# Shaping a minibinder for a Bacteroidales ferredoxin-type protein

The target is a 4Fe-4S ferredoxin-type domain-containing protein from Bacteroidales.

Target sequence: MFNRRSREVISLQIFERKCTGCENCVEKCRRKVIGMTYKDGRSYATVEYPERCAGCGKCEFVCPSDAIELITA

Starting binder: GKVPKFLSEVYERLSERVDKVSRDKARDEFRKIVDKISRKYGIKVSADISFVRDEDDDDDRNYLIVKLIDKDPEDGWSNYFFFRLKQ

A model of the two together, with the target as the first chain:
Amino acid sequence: MFNRRSREVISLQIFERKCTGCENCVEKCRRKVIGMTYKDGRSYATVEYPERCAGCGKCEFVCPSDAIELITA
Amino acid sequence: GKVPKFLSEVYERLSERVDKVSRDKARDEFRKIVDKISRKYGIKVSADISFVRDEDDDDDRNYLIVKLIDKDPEDGWSNYFFFRLKQ
Repeated sequence: MFNRRSREVISLQIFERKCTGCENCVEKCRRKVIGMTYKDGRSYATVEYPERCAGCGKCEFVCPSDAIELITA
Repeated sequence: GKVPKFLSEVYERLSERVDKVSRDKARDEFRKIVDKISRKYGIKVSADISFVRDEDDDDDRNYLIVKLIDKDPEDGWSNYFFFRLKQ
């Protein structure tokens, strides 16, 4: 029986210079894929546990500056 | 922009090889492929290749992950490609 709930994650991309440091993506990711890095006086989103990504797309949706792109099949 | 075309070509070439290369040689071979395409597009990246497994619950996710980090300080991006491995 095929699994229609799964999304095949192809890529997850973060544009660090677009990130505002709002942490919306961290708060919405229940699988804790994304965290925050602090560097050079700036906070931005980073991928900490990529293997946990289930392809739900919430991080991309809640990002106010379009700093996250998720591609699934 | 040249970055989307670069990423598309990297994904295509790695996809062709992921099931054909031994685990012991995958890091070196994939890095060489990325380097060749990087030179073609004039995009400087660092590449990290890792094997990771998420055995959580009902969805055994066994991946070869290719992390690309843009070395250009003005454009700054990172990209993770996910290649699901068969068990």

All structures and outcomes here are computed predictions, not measurements.

## The binder's strands and loop

The first variant changes binder Val52 to His, Gly76 to Tyr and Asn79 to Thr, and the calculation disfavors it. His52 and Thr79 add hydrogen bonds to target Glu51 and Gln13, respectively, but loop residue 76 loses its backbone bond to target Glu16. That loss may outweigh the gains. The starting design remains the incumbent, the best so far.

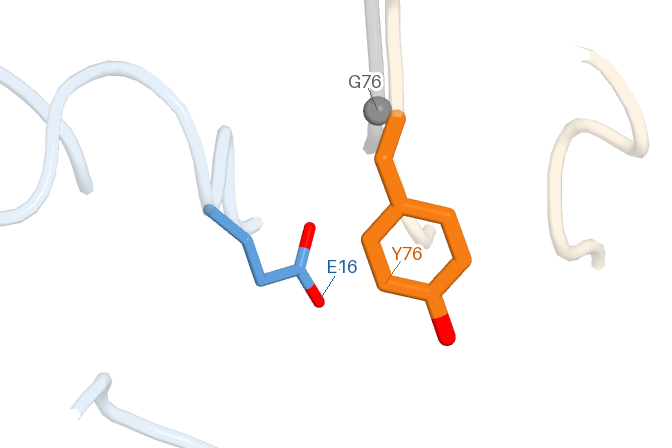
Gly76 to Tyr beside target Glu16, with the old side chain gray, the new one orange and target residues blue. These views use one predicted model apiece and draw its polar contacts as dashes; the text counts only contacts that most of the models share.

Changing Glu74 to Gln is predicted to be harmless. This loop position goes from grazing target Arg17 to making a backbone hydrogen bond with it, but shows no clear benefit, so the change is not kept.

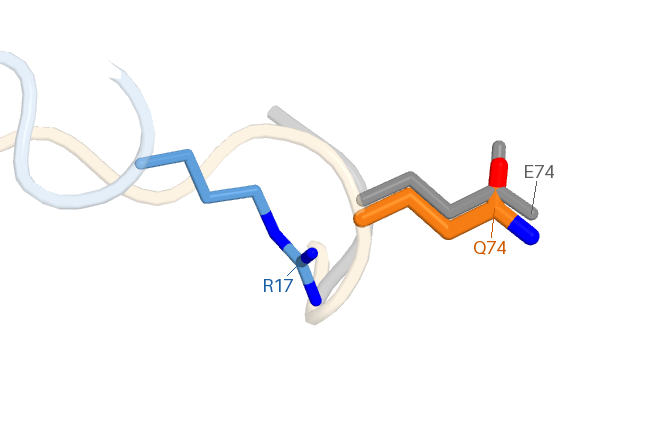
Glu74 to Gln beside target Arg17.

Together, Leu7 to Phe, Asp54 to Leu and Gly76 to Pro are strongly disfavored. Phe7 settles against target Gln13, and Pro76 preserves the backbone bond to target Glu16. Uncharged Leu54, however, gives up the salt bridge to target Arg31, a plausible cause. Binder Ile65 and Phe82 also lose touch with target Pro50 and Leu12, respectively.

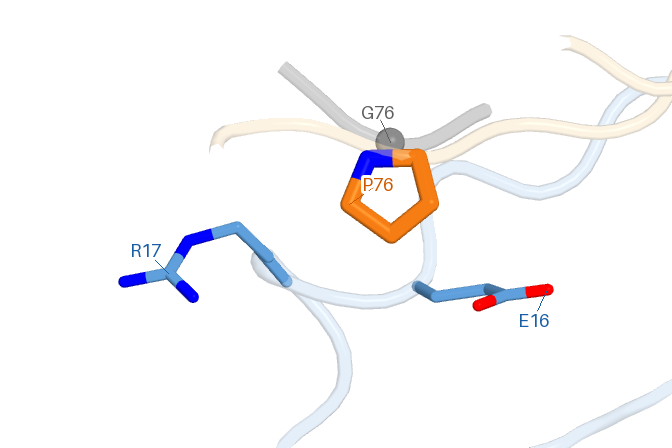
Gly76 to Pro with target Glu16 and Arg17.

Val52 to Leu with Asp75 to Glu is favored, giving a new incumbent. Position 52, on the first strand, still rests against target Glu51, where leucine's extra reach may improve the fit. Position 75 still only brushes target Arg17, while binder Arg84 gains a salt bridge to target Glu8. Neither change can be credited alone.

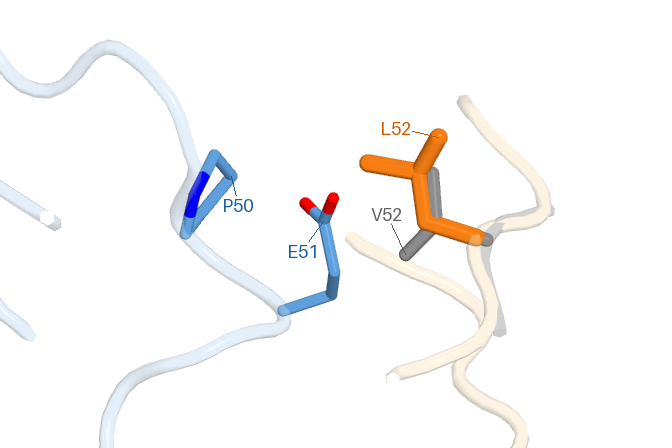
Val52 to Leu near target Pro50 and Glu51.

## Along the paired strand

Asp54 to Asn with Ser78 to Glu is predicted to be harmful. Glu78 sits on the third strand, which pairs with the target's backbone; it keeps its bond to target Ile14 and reaches target Thr46 and Val47. Asn54 trades the salt bridge with target Arg31 for a hydrogen bond to target Glu51's backbone. New bridges from binder Asp56 and Glu75 to target Arg31 and Arg17 apparently do not compensate.

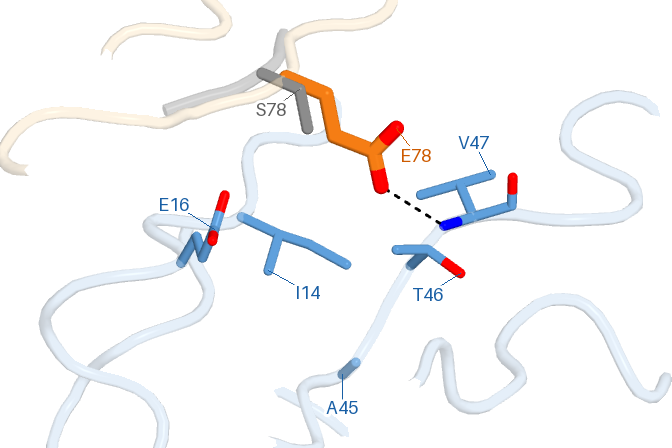
Ser78 to Glu among target Ile14, Glu16, Thr46 and Val47.

The calculation strongly disfavors Phe81 to Trp with Phe82 to Tyr. In the incumbent, Phe81 touches target Ser11, and Phe82 nestles among target Val9, Ser11, Leu12 and Pro50. Larger rings may crowd this stretch, but the variant cannot be placed reliably, leaving the cause uncertain.

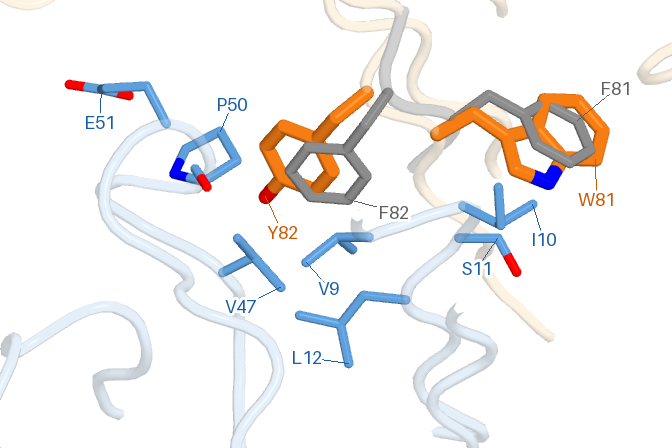
Phe81 to Trp and Phe82 to Tyr, overlaid on the incumbent's pose near target Val9, Ser11, Leu12 and Pro50.

Ser78 to Thr is predicted to be helpful and joins the incumbent. The backbone bond to target Ile14 stays, while Thr78 and the backbone of binder Trp77 gain hydrogen bonds to target Glu16. Threonine retains serine's hydroxyl and adds a branch that suits strands, so it may steady this end of the pairing.

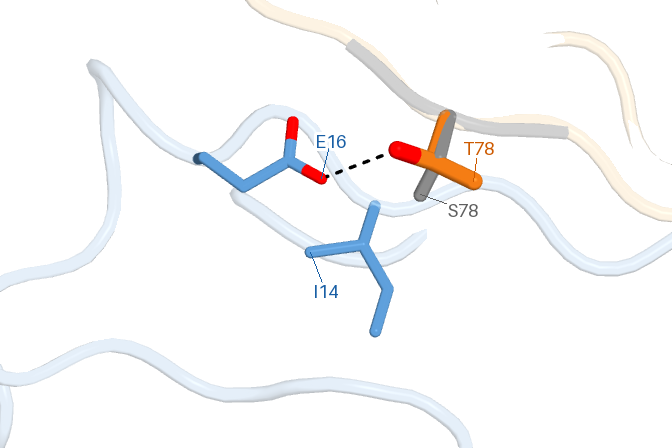
Ser78 to Thr with target Ile14 and Glu16.

## Around target Pro50 and Glu51

A variant with Leu52 to Glu, Asp54 to Glu and Glu75 to Arg is disfavored. Both new glutamates lie close to target Glu51, suggesting charge repulsion, and position 54 no longer bridges to target Arg31. Arg75 stays at the fringe, while hydrogen bonds to target Cys53 and Glu16 are lost elsewhere.

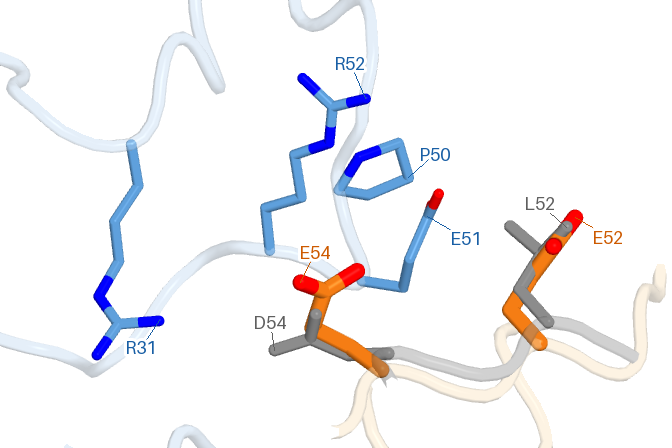
Leu52 to Glu and Asp54 to Glu near target Arg31, Glu51 and Arg52.

Leu52 to Tyr with Trp77 to Leu is predicted to be very harmful. The original side chains lie against target Glu51 and Phe15, respectively, and the variant has no dependable binding geometry. Extra bulk at 52, the missing aromatic surface at 77, or both could be responsible.

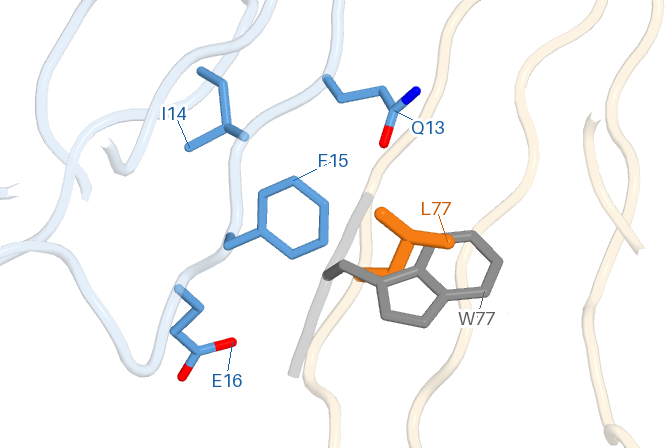
Trp77 to Leu near target Gln13, Phe15 and Glu16.

Combining Tyr11 to Trp and Ile65 to Ser is heavily disfavored. Tyr11, on the binder's helix, meets target Ile10, while Ile65, on its second strand, covers target Pro50 and Glu51. Serine would remove much of that nonpolar cover, though the variant's placement is too uncertain to show which change matters.

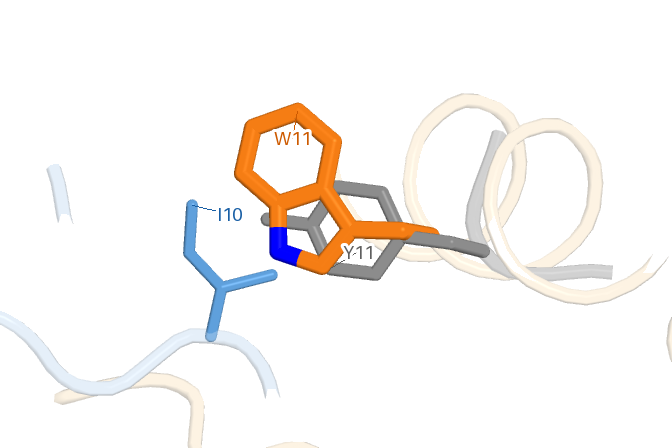
Tyr11 to Trp beside target Ile10.

Leu7 to Met, Leu52 to Phe and Glu75 to Arg are strongly disfavored as a group. Positions 7 and 75 remain marginal contacts. Phe52 still meets target Glu51, but binder Asp54 loses both that residue and its bridge to target Arg31, so the ring may displace its neighbor. Binder Trp77's backbone bond to target Glu16 also disappears.

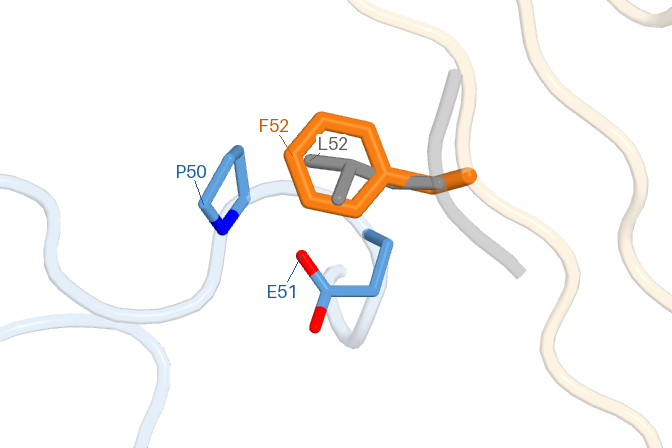
Leu52 to Phe with target Pro50 and Glu51.

## The third strand and the rim

The calculation favors Val3 to Ala, Ala47 to Ser and Phe81 to Leu, and all three enter the incumbent. Positions 3 and 47 make no lasting target contact, and Leu81 touches target Ser11 as phenylalanine does. Binder Asn79 gains hydrogen bonds to target Ser11 and Gln13, and binder Trp77 reaches Gln13 too, although the backbones at 77 and 78 release target Glu16. The smaller leucine may let the strand settle, but the other changes could contribute.

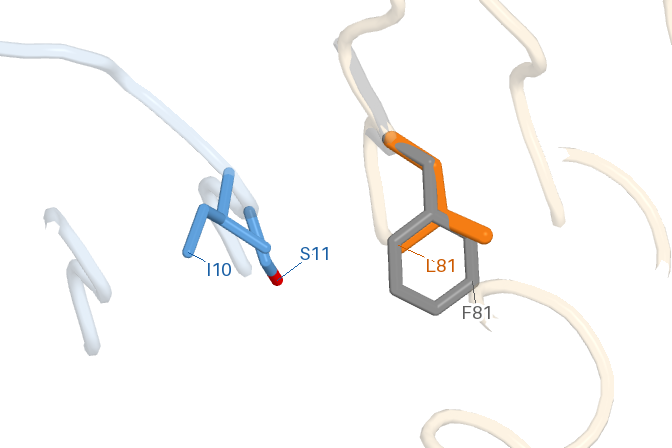
Phe81 to Leu beside target Ile10 and Ser11.

Trp77 to Lys with Thr78 to His is predicted to do substantial harm. Trp77 spans target Gln13 and Phe15, and Thr78 bonds to target Ile14 and Glu16; their replacements yield no trustworthy arrangement. Flexible lysine is probably a poor substitute for a broad ring, and histidine lacks threonine's branch and hydroxyl.

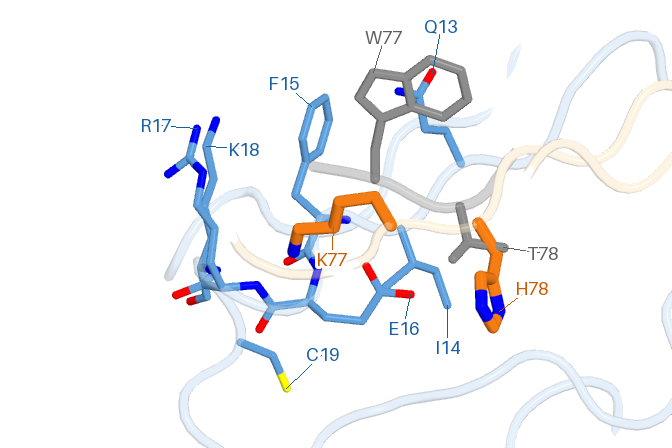
Trp77 to Lys and Thr78 to His, overlaid on the incumbent's pose along target Gln13 through Cys19.

Asp56 to Ser makes little predicted difference and is not kept. A hydrogen bond replaces this loop residue's salt bridge to target Arg31. The charge may be dispensable because binder Asp54 is still available to pair with that arginine.

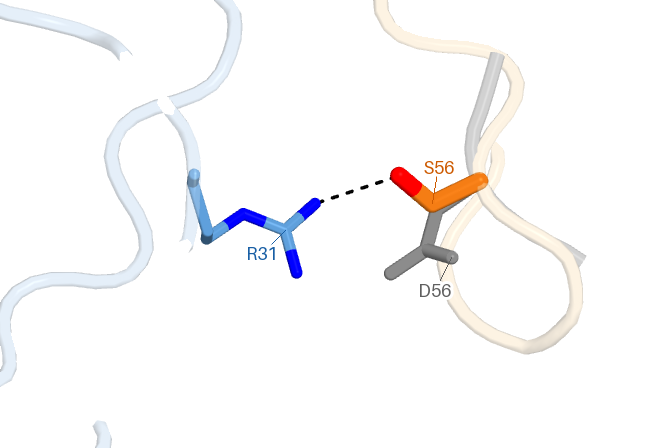
Asp56 to Ser beside target Arg31.

On its own, Tyr80 to Leu is strongly disfavored. Tyr80 pairs with the backbone of target Leu12, lays its ring against target Val47 and Pro50, and hydrogen-bonds to Val47's backbone. Leucine has neither ring nor hydroxyl, which likely explains why no convincing complex emerges.

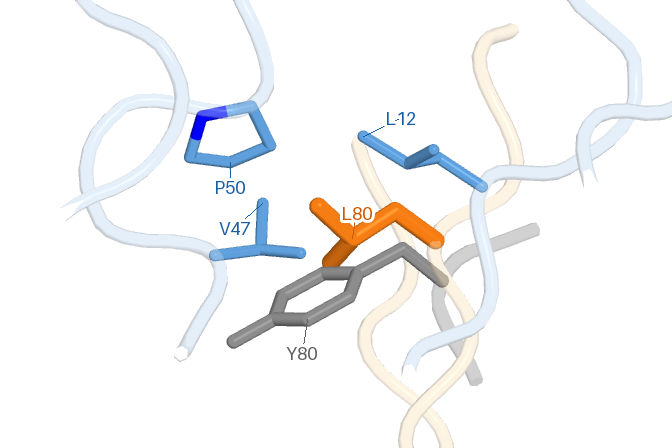
Tyr80 to Leu among target Leu12, Val47 and Pro50.

Arg61 to Lys with Gly76 to Pro is predicted to be harmless, and the incumbent stays. Lys61 gives up a hydrogen bond to target Cys53's backbone but escapes the like charge of target Arg31. Pro76 leans on target Arg17, binder Glu75 gains target Phe15 and Lys18 as partners, and binder Thr78 loses its bond to target Glu16. These trades appear to cancel. Proline's acceptance here also points to the accompanying changes as the cause of its earlier setback.

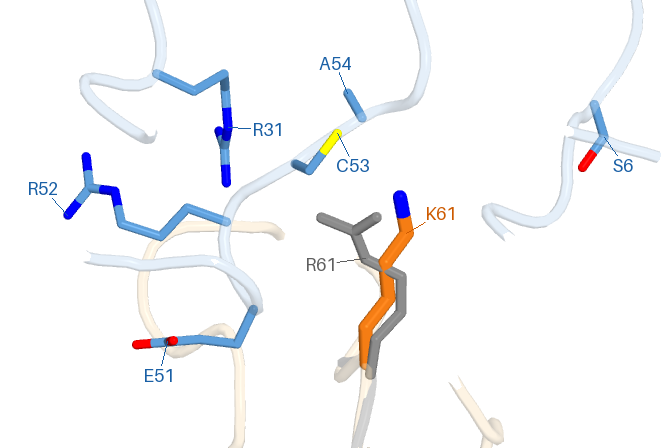
Arg61 to Lys near target Arg31, Cys53 and Ala54.

The calculation is indifferent to Glu74 to Gln with Phe82 to Tyr, so neither is kept. Gln74 loses a backbone hydrogen bond to target Arg17. Tyr82 retains target Val9, Ile10 and Pro50, exchanging contact with target Ser11 and Leu12 for a bond to Pro50's backbone. This casts suspicion on Trp81 in the earlier paired change, although the surrounding sequence now differs.

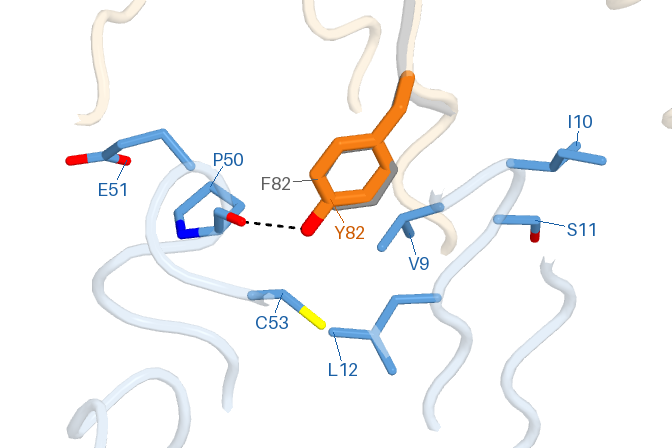
Phe82 to Tyr among target Val9, Ile10, Leu12 and Pro50.

## The whole interface

The best design carries Val3 to Ala, Ala47 to Ser, Val52 to Leu, Asp75 to Glu, Ser78 to Thr and Phe81 to Leu. The calculation strongly favors it over the start and models its interface with confidence.

Final binder: GKAPKFLSEVYERLSERVDKVSRDKARDEFRKIVDKISRKYGIKVSSDISFLRDEDDDDDRNYLIVKLIDKDPEEGWTNYLFFRLKQ

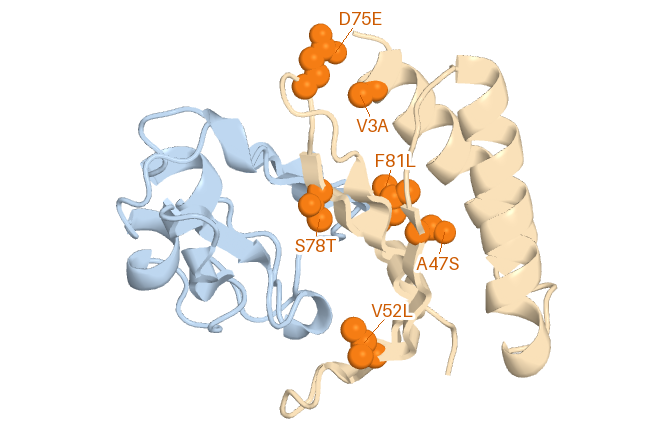
The final complex, with the target pale blue, the binder pale orange and side chains that differ from the start as orange spheres.

The predictions favor a binder strand whose positions 78, 80 and 82 pair with the backbone of target Ile14, Leu12 and Ile10. The clearest preferences, each tested alone, are threonine over serine at 78 and tyrosine over leucine at 80. Combined changes suggest keeping tryptophan at 77 against target Phe15, a modest side chain such as leucine at 81, and phenylalanine or tyrosine at 82.

Beside that strand, the favored design holds Tyr11 against target Ile10, aliphatic Leu52 and Ile65 against the target's Pro50 and Glu51 patch, and Asp54 opposite target Arg31. Binder positions 56, 61, 74 and 76 each tolerate a substitution. With the caveat that these changes come in groups, the predictions argue against aromatic residues at 52, glutamates near target Glu51, replacing Asp54, serine at 65 and tryptophan at 81.